Target, a Bet v I/Major latex protein domain-containing protein from Asteraceae: MALSGKLIGYAEISKKGDVFHDLFRHNPHEIVAIAPNKIIEAVNEENHMAVFKVIGGDLVEELYKSFTIILHVEQKGDGQVATWTFEFEKPNVSVPYPTSMMDYLCDLVKDLDAHGSTN

Starting design, a 93-residue minibinder: SPSLIFGLAAGIKIEIDKDASPEEIAEVIEEAILQYFADDDDDDDDDGELTVEVERNGNDFRITISYSKDGRSITFIIVKTEDGDVTITIRRN

Predicted structure:
Amino acid sequence: MALSGKLIGYAEISKKGDVFHDLFRHNPHEIVAIAPNKIIEAVNEENHMAVFKVIGGDLVEELYKSFTIILHVEQKGDGQVATWTFEFEKPNVSVPYPTSMMDYLCDLVKDLDAHGSTN
Amino acid sequence: SPSLIFGLAAGIKIEIDKDASPEEIAEVIEEAILQYFADDDDDDDDDGELTVEVERNGNDFRITISYSKDGRSITFIIVKTEDGDVTITIRRN
């Protein structure tokens, strides 16, 4: 039985700056904290999209058979929206969805928006 | 009172708290689907595939659950909008 899961969350951004690069330049340790052993599988600078495949740590050694984190930042109205997508394979149904990680990453974006917002 | 009608899988009743997160709803439905199909077969033929997608934005959510085996599939789509209404769509291959 293959048990594939996907979790998608959104964080709205009011500022117009380059939030995509701010996430990588100013907060690399925050992303490392949730998935310390990962490789950047793809980066599309023009589309503000990054794919992080988790290759070690508790996520793939204890919980999930595979785990991928996708960030996409795009324009929406007068602002931006960051979309976090987790794609994962569960070994069994008792493994929970990674909701605390999703909440943490969405809050990280909102913190960047609040602290970097200079009108 | 929570209520989710799983009406096309005969004999399966799913009770979900109205305050449940979309992930909790997905977990309950996922377990019910697997229990229903696992009880119908022996355990040595396990080429079925279950996929669950949970999309949430604030209090809105969309859950898509697909089970497929032997070229047949069933898909459940559960949507909650800002009005608080929950809709369930079931599609079959």

The site centres on the target's N-terminal strand, from Met1 to Tyr10, with Lys90, Val93, Tyr97, Thr99 and Asp103 nearby. The binder's third strand pairs with that strand through backbone hydrogen bonds, while its first helix lies against the region around Tyr97. All structures and binding outcomes here are computed, not measured. Mutated residues always belong to the binder, and the residues they touch belong to the target.

Trial 1 puts isoleucine in place of Leu50, lysine in place of Glu53 and serine in place of Val54. These strand residues rest on the target's Leu3, on Lys6 and Ile8, and on Leu7, respectively. The variant is predicted to bind far worse than the starting design, and no reliable complex emerges. Serine may cover Leu7 poorly and lysine may repel Lys6, but the effects cannot be separated.

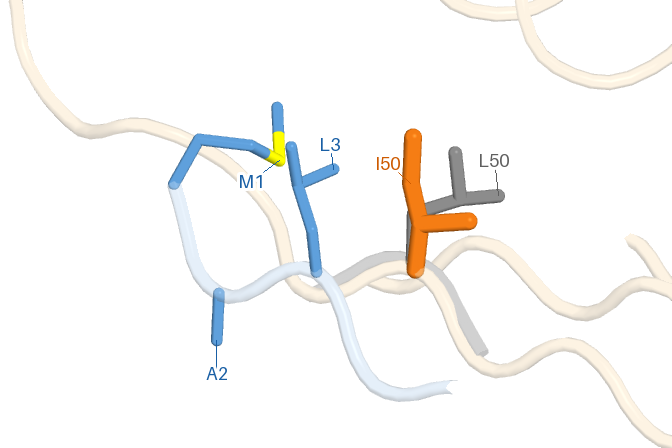
Isoleucine in place of Leu50, overlaid on the earlier pose near Met1, Ala2 and Leu3, with the old side chain gray, the new one orange and target residues blue. In every panel, a dashed line is a polar contact in that particular model; the text counts only contacts that most of the models share.

Trial 2 tries methionine in place of Gly48, whose backbone bonds to the target's Ala2, and tyrosine in place of Glu53, which lies against Lys6 and Ile8. It is predicted to bind far worse. Its placement is uncertain, though added bulk or a lost attraction to Lys6 could be responsible.

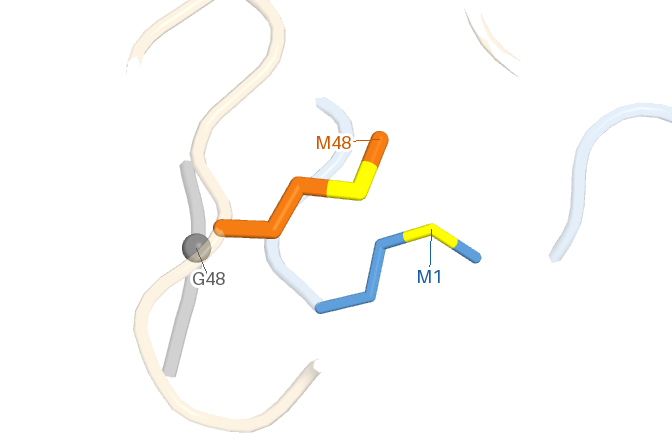
Methionine in place of Gly48, beside the target's Met1.

Trial 3 has phenylalanine in place of Glu27 and histidine in place of Val52, both of which touch the target's Tyr97. The design is predicted to bind worse. Phe27 only grazes Val93 and Ser94. His52 keeps the strand pairing, reaches Gly5 and Phe88, and hydrogen-bonds to Ser4 and Tyr97. Burying a polar ring may cost more than these contacts return.

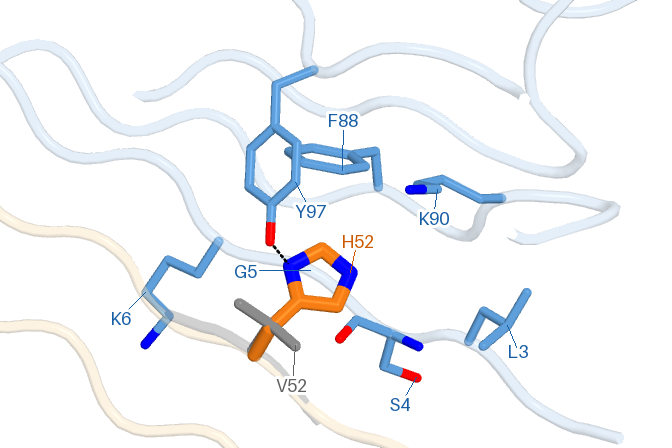
Histidine in place of Val52, among target residues including Ser4, Gly5, Phe88 and Tyr97.

Trial 4 brings leucine in place of Ala26, phenylalanine in place of Ala38 and methionine in place of Arg56. Ala26 brushes the target's Tyr97, Ala38 has no lasting contact, and Arg56 forms a salt bridge with Asp103. This variant is predicted to bind better and becomes the best design so far. Leu26 settles on Tyr97, Phe38 on Met1, and Met56 on Met102, with an added backbone bond to Tyr10. Together, the new nonpolar contacts seem to outweigh the lost salt bridge.

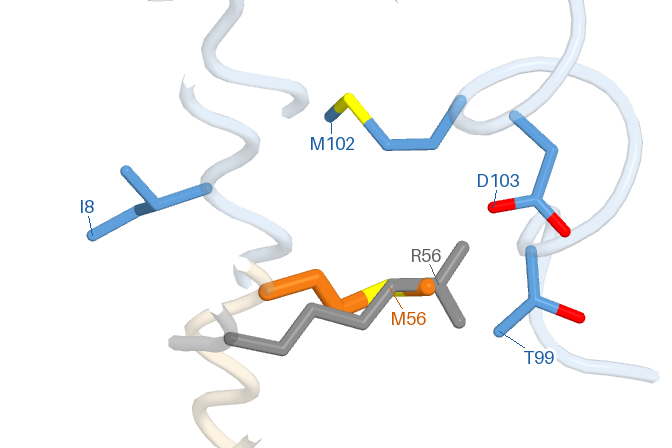
Methionine in place of Arg56, with the target's Ile8, Thr99, Met102 and Asp103.

In trial 5, the mutations are valine in place of Glu49, phenylalanine in place of Val52 and phenylalanine in place of Met56. The old side chains touch the target's Ala2, Tyr97 and Met102, respectively. The result is predicted to bind far worse, with no dependable pose. Together with trial 3, this suggests that rings fit poorly at position 52, although neither trial tests that alone.

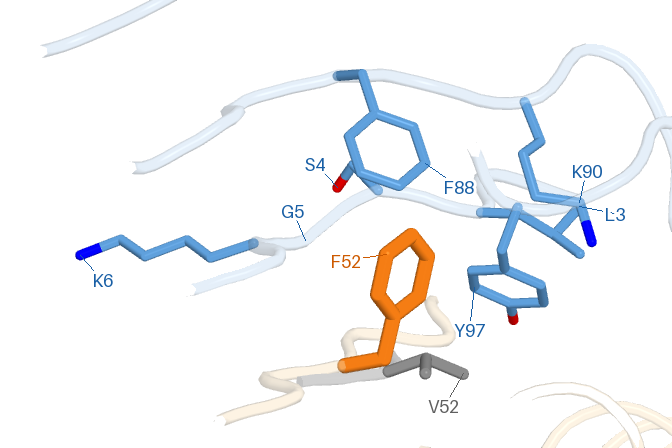
Phenylalanine in place of Val52, near the target's Leu3 to Lys6, Phe88, Lys90 and Tyr97.

Trial 6 uses leucine in place of Glu23, which hydrogen-bonds to the target's Thr99, and asparagine in place of Leu50, which sits on Leu3. It is predicted to bind far worse, and the model cannot place it with confidence. Leucine cannot supply the side-chain hydrogen bond, and asparagine is probably a poor partner for nonpolar Leu3.

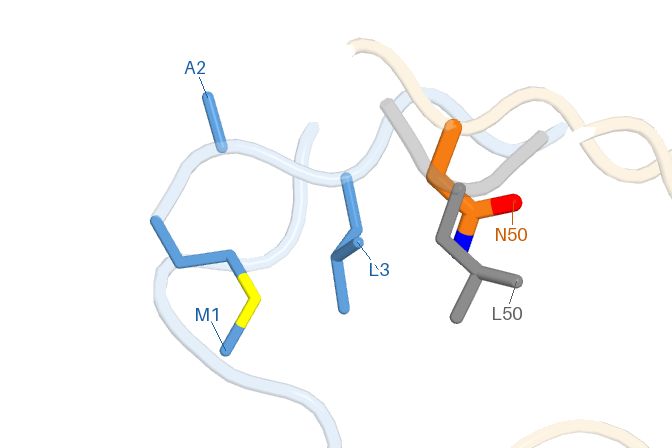
Asparagine in place of Leu50, beside the target's Met1, Ala2 and Leu3.

Trial 7 combines alanine in place of Leu26, tryptophan in place of Phe38 and asparagine in place of Asp46. Leu26 covers the target's Tyr97, while the other two touch Met1, Asp46 also through a backbone bond. The combination is predicted to bind far worse. Ala26 still meets Tyr97, but Trp38 leaves Met1 and Asn46 scarcely reaches it. A looser hold on the target's N-terminus is a plausible cause.

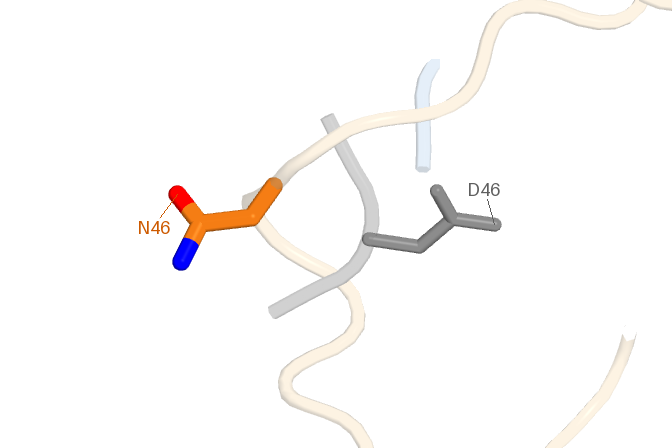
Asparagine in place of Asp46, with the old binder overlaid on the new pose and no target residue near enough to draw.

Trial 8 places glutamine in place of both Glu23 and Glu30, and lysine in place of Met56. The glutamates hydrogen-bond to the target's Thr99 and Tyr97, respectively, and Met56 leans on Met102. This design is predicted to bind far worse and has no trustworthy pose. Neutralizing Glu30 near Lys90 could hurt, as could putting a charge against Met102.

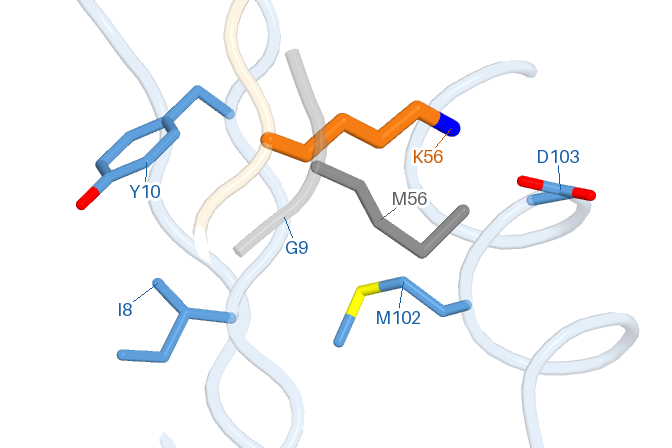
Lysine in place of Met56, overlaid on the earlier pose near the target's Ile8, Tyr10, Met102 and Asp103.

Trial 9 pairs glutamine in place of Glu23, the partner of the target's Thr99, with alanine in place of Tyr67, which touches Met1. The pair is predicted to bind better, and both mutations are carried forward. Gln23 hydrogen-bonds to the backbone of Tyr97, while Ala67 makes no stable contact. Glutamine's amide can donate a hydrogen bond as glutamate cannot, which may help, though either mutation could supply the gain. Gln23 alone is therefore unlikely to explain trial 8.

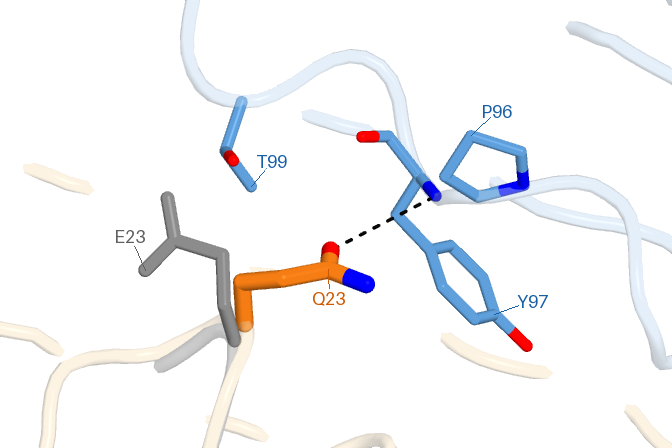
Glutamine in place of Glu23, with the target's Pro96, Tyr97 and Thr99.

Trial 10 tests phenylalanine in place of Leu50 and serine in place of Glu55. Leu50 touches the target's Met1 and Leu3 and makes backbone bonds to Ala2 and Ser4; Glu55 lies on Ile8 and hydrogen-bonds to Tyr10. The variant is predicted to bind far worse. Phe50 loses the bond to Ala2, and Ser55 hardly reaches either partner, so the strand probably loosens at both ends.

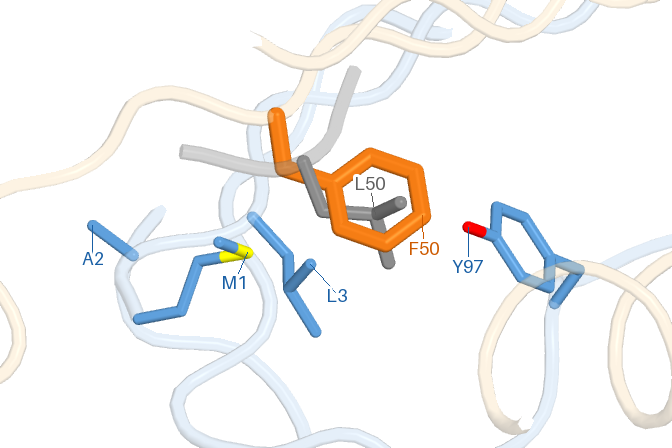
Phenylalanine in place of Leu50, near the target's Met1, Ala2, Leu3 and Tyr97.

Trial 11 introduces tryptophan in place of Phe38, which rests on the target's Met1, and in place of Leu50, which rests on Met1 and Leu3. It is predicted to bind worse. Trp38 stays on Met1, and Trp50 extends to Val93 but gives up the backbone bond to Ala2. A large ring here may pry the strands apart.

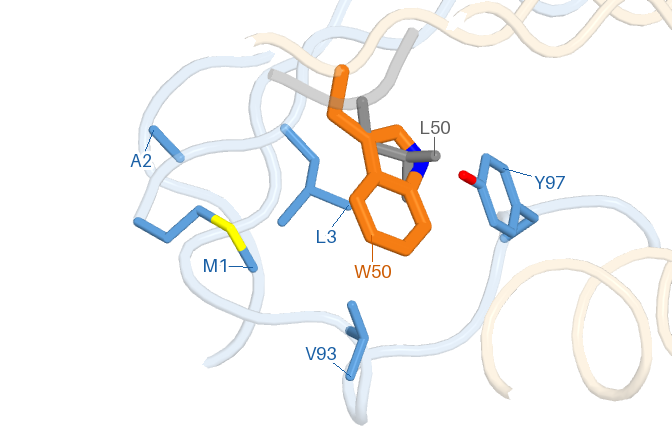
Tryptophan in place of Leu50, with the target's Met1, Ala2, Leu3, Val93 and Tyr97.

Trial 12 takes methionine in place of Gln23, which bonds to the backbone of the target's Tyr97, and again tryptophan in place of Leu50, the neighbour of Met1 and Leu3. This pairing is predicted to bind worse. Met23 trades the hydrogen bond for packing against Tyr97 and Thr99. The Ala2 bond disappears again, strengthening the suspicion about rings at position 50.

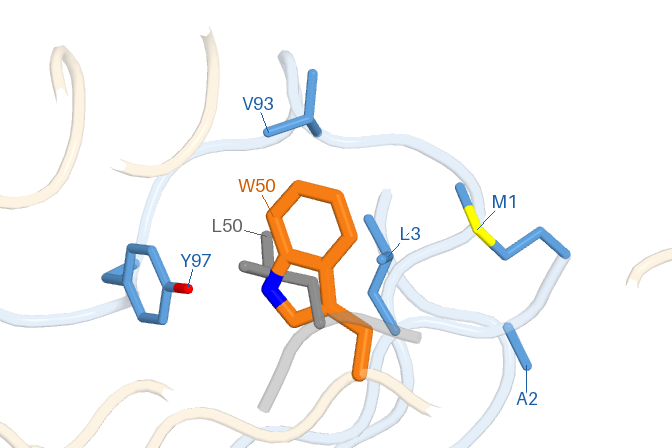
Tryptophan in place of Leu50, near the target's Met1 to Leu3, Val93 and Tyr97.

Trial 13 has tryptophan in place of Phe38 and isoleucine in place of Asp45. They meet the target's Met1 through side chain and backbone, respectively. The design is predicted to bind about the same and is not kept. Both contacts survive, suggesting that Trp38 is tolerable and not the main problem in trials 7 and 11.

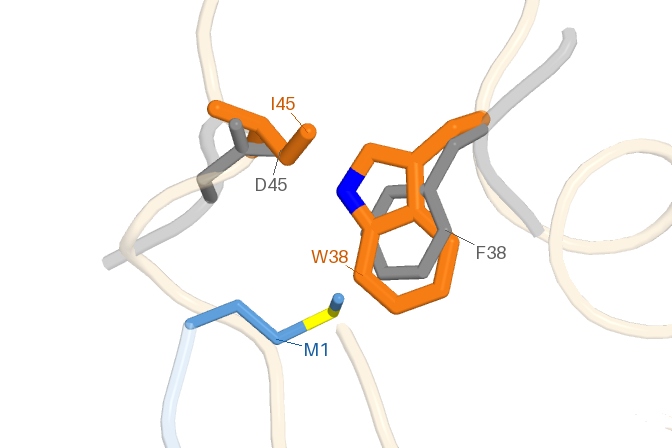
Tryptophan in place of Phe38 and isoleucine in place of Asp45, around the target's Met1.

Trial 14 makes three mutations: asparagine in place of Ala10, alanine in place of Gly48 and aspartate in place of Thr51. Ala10 is off the interface, Gly48 pairs with the target's Ala2, and Thr51 hydrogen-bonds to Ser4. It is predicted to bind about as well as the best design so far, which stays. Ala48 keeps the pairing and touches Met1, Asp51 loses the hydrogen bond, and Asn10 touches nothing steadily. Small gains and losses may cancel.

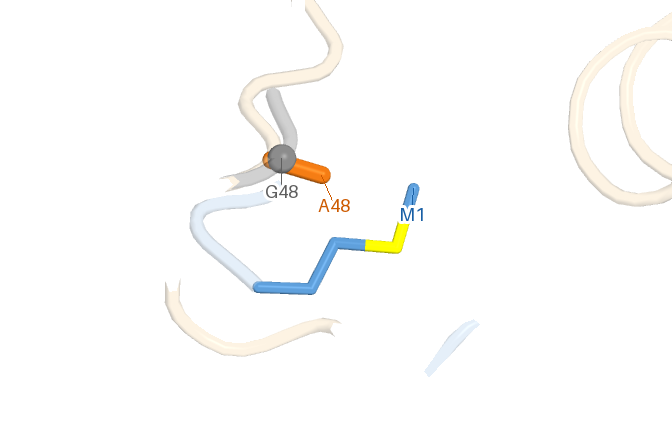
Alanine in place of Gly48, next to the target's Met1.

Trial 15 sets lysine in place of Glu30, alanine in place of Val54 and methionine in place of Asn57. Glu30 forms a salt bridge with the target's Lys90 and a hydrogen bond with Tyr97, Val54 covers Leu7, and Asn57 touches Tyr10. The variant is predicted to bind far worse, without a credible pose. Repulsion from Lys90 and thinner packing on Leu7 are both plausible reasons.

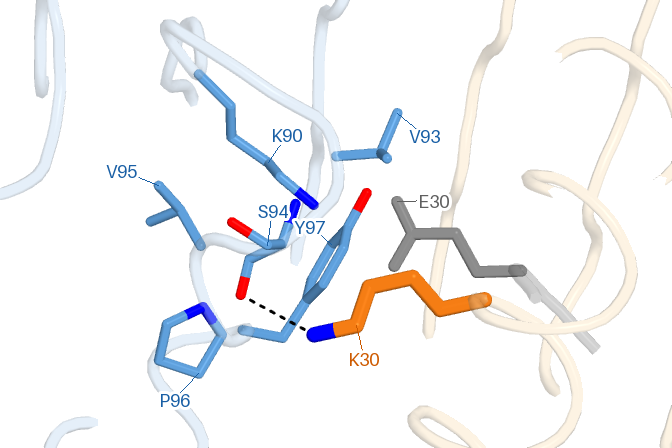
Lysine in place of Glu30, near the target's Lys90 and Val93 to Tyr97.

Trial 16 tries arginine in place of Leu34, which lies on the target's Met1 and Val93, and aspartate in place of Glu49, which skims Met1 and Ala2. It is predicted to bind worse. Asp49 remains marginal, while Arg34 holds no lasting contact. The loss of leucine's nonpolar cover is the likelier cause.

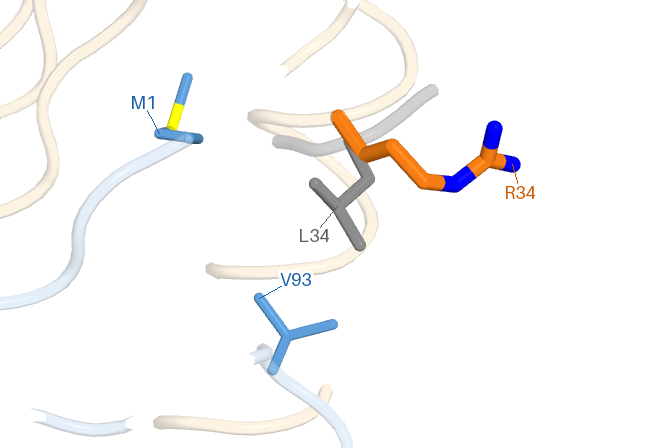
Arginine in place of Leu34, with the target's Met1 and Val93.

Trial 17 puts valine in place of Pro22, which has no regular partner, and histidine in place of Glu55, which touches the target's Ile8 and hydrogen-bonds to Tyr10. This design is predicted to bind better and becomes the best design so far. Val22 reaches Thr99, as Met56 now does. His55 keeps the old contacts and also packs against Tyr10. Added packing at either position could account for the gain.

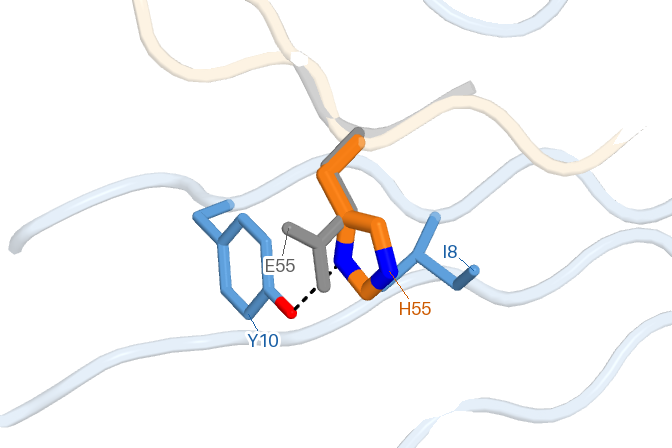
Histidine in place of Glu55, beside the target's Ile8 and Tyr10.

Trial 18 uses lysine in place of Glu49, only lightly in contact with the target's Met1 and Ala2, and glutamate in place of Asp60, away from the interface. It is predicted to bind about the same, and neither mutation is retained. Their contacts are unchanged, so charge at position 49 seems to matter little.

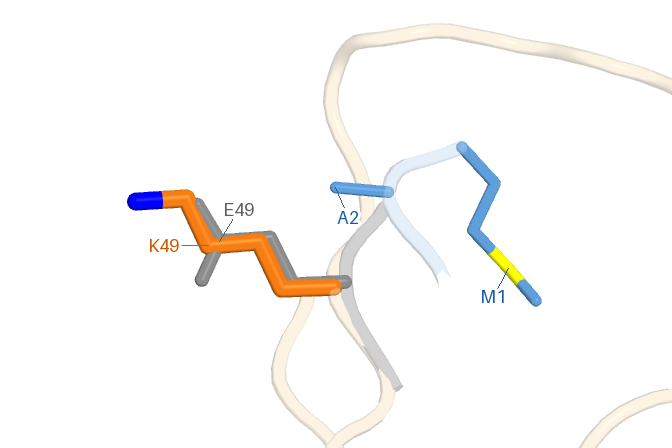
Lysine in place of Glu49, near the target's Met1 and Ala2.

Trial 19 combines threonine in place of Val22, isoleucine in place of Glu30 and methionine in place of Asn57. Val22 touches the target's Thr99, Glu30 bonds to Lys90 and Tyr97, and Asn57 touches Tyr10 and hydrogen-bonds to Glu12. The variant is predicted to bind about equally well and is not adopted. Thr22 only grazes Thr99, Ile30 rests on Tyr97, and Met57 on Tyr10 and Glu12. Packing may offset the lost polar bonds, and the Lys90 salt bridge appears dispensable.

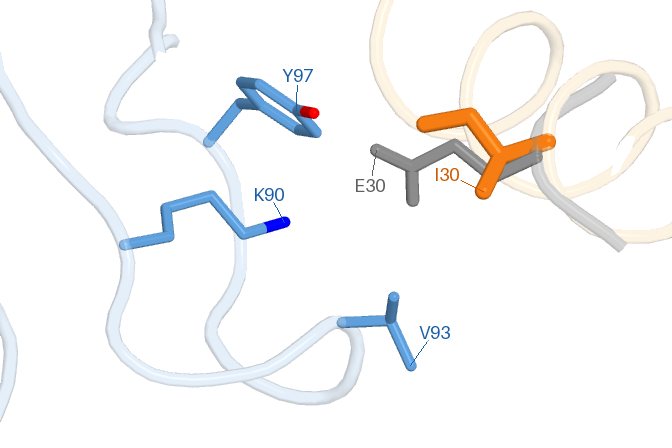
Isoleucine in place of Glu30, with the target's Lys90, Val93 and Tyr97.

The best design overall comes from trial 17: SPSLIFGLAAGIKIEIDKDASVQEILEVIEEAILQYFFDDDDDDDDDGELTVEVHMNGNDFRITISASKDGRSITFIIVKTEDGDVTITIRRN

It carries Val22, Gln23, Leu26, Phe38, His55, Met56 and Ala67. It is predicted to bind far better than the start, with a confidently modelled interface.

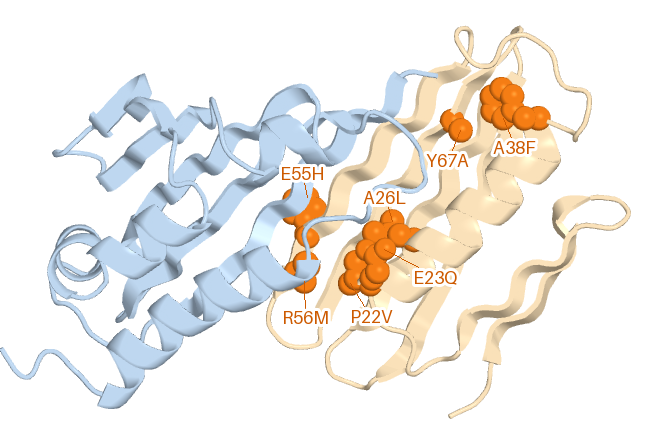
The final complex, with the target pale blue, the binder pale orange and side chains that differ from the start as orange spheres.

For this target, the predictions favor an unbroken strand pairing, in which binder positions 48, 50, 52, 54 and 56 bond to the target's backbone from Ala2 to Tyr10. Along it they favor modest nonpolar side chains: Leu50 on Leu3, Val52 on Tyr97, Val54 on Leu7 and Met56 near Thr99. His55 offers both packing and a hydrogen bond to Tyr10. Beside the strand, they favor nonpolar cover from Val22 on Thr99, Leu26 on Tyr97, Leu34 on Val93 and an aromatic residue at 38 on Met1, with Gln23 bonding to the Tyr97 backbone. Position 30 accepts glutamate or, in combination, isoleucine, and position 49 tolerates either charge.

The predictions disfavor rings at 50 and 52, asparagine at 50, smaller residues at 54, serine at 55, and positive charge at 30 or 34. Because every trial changes several residues, these preferences remain inferences about individual positions.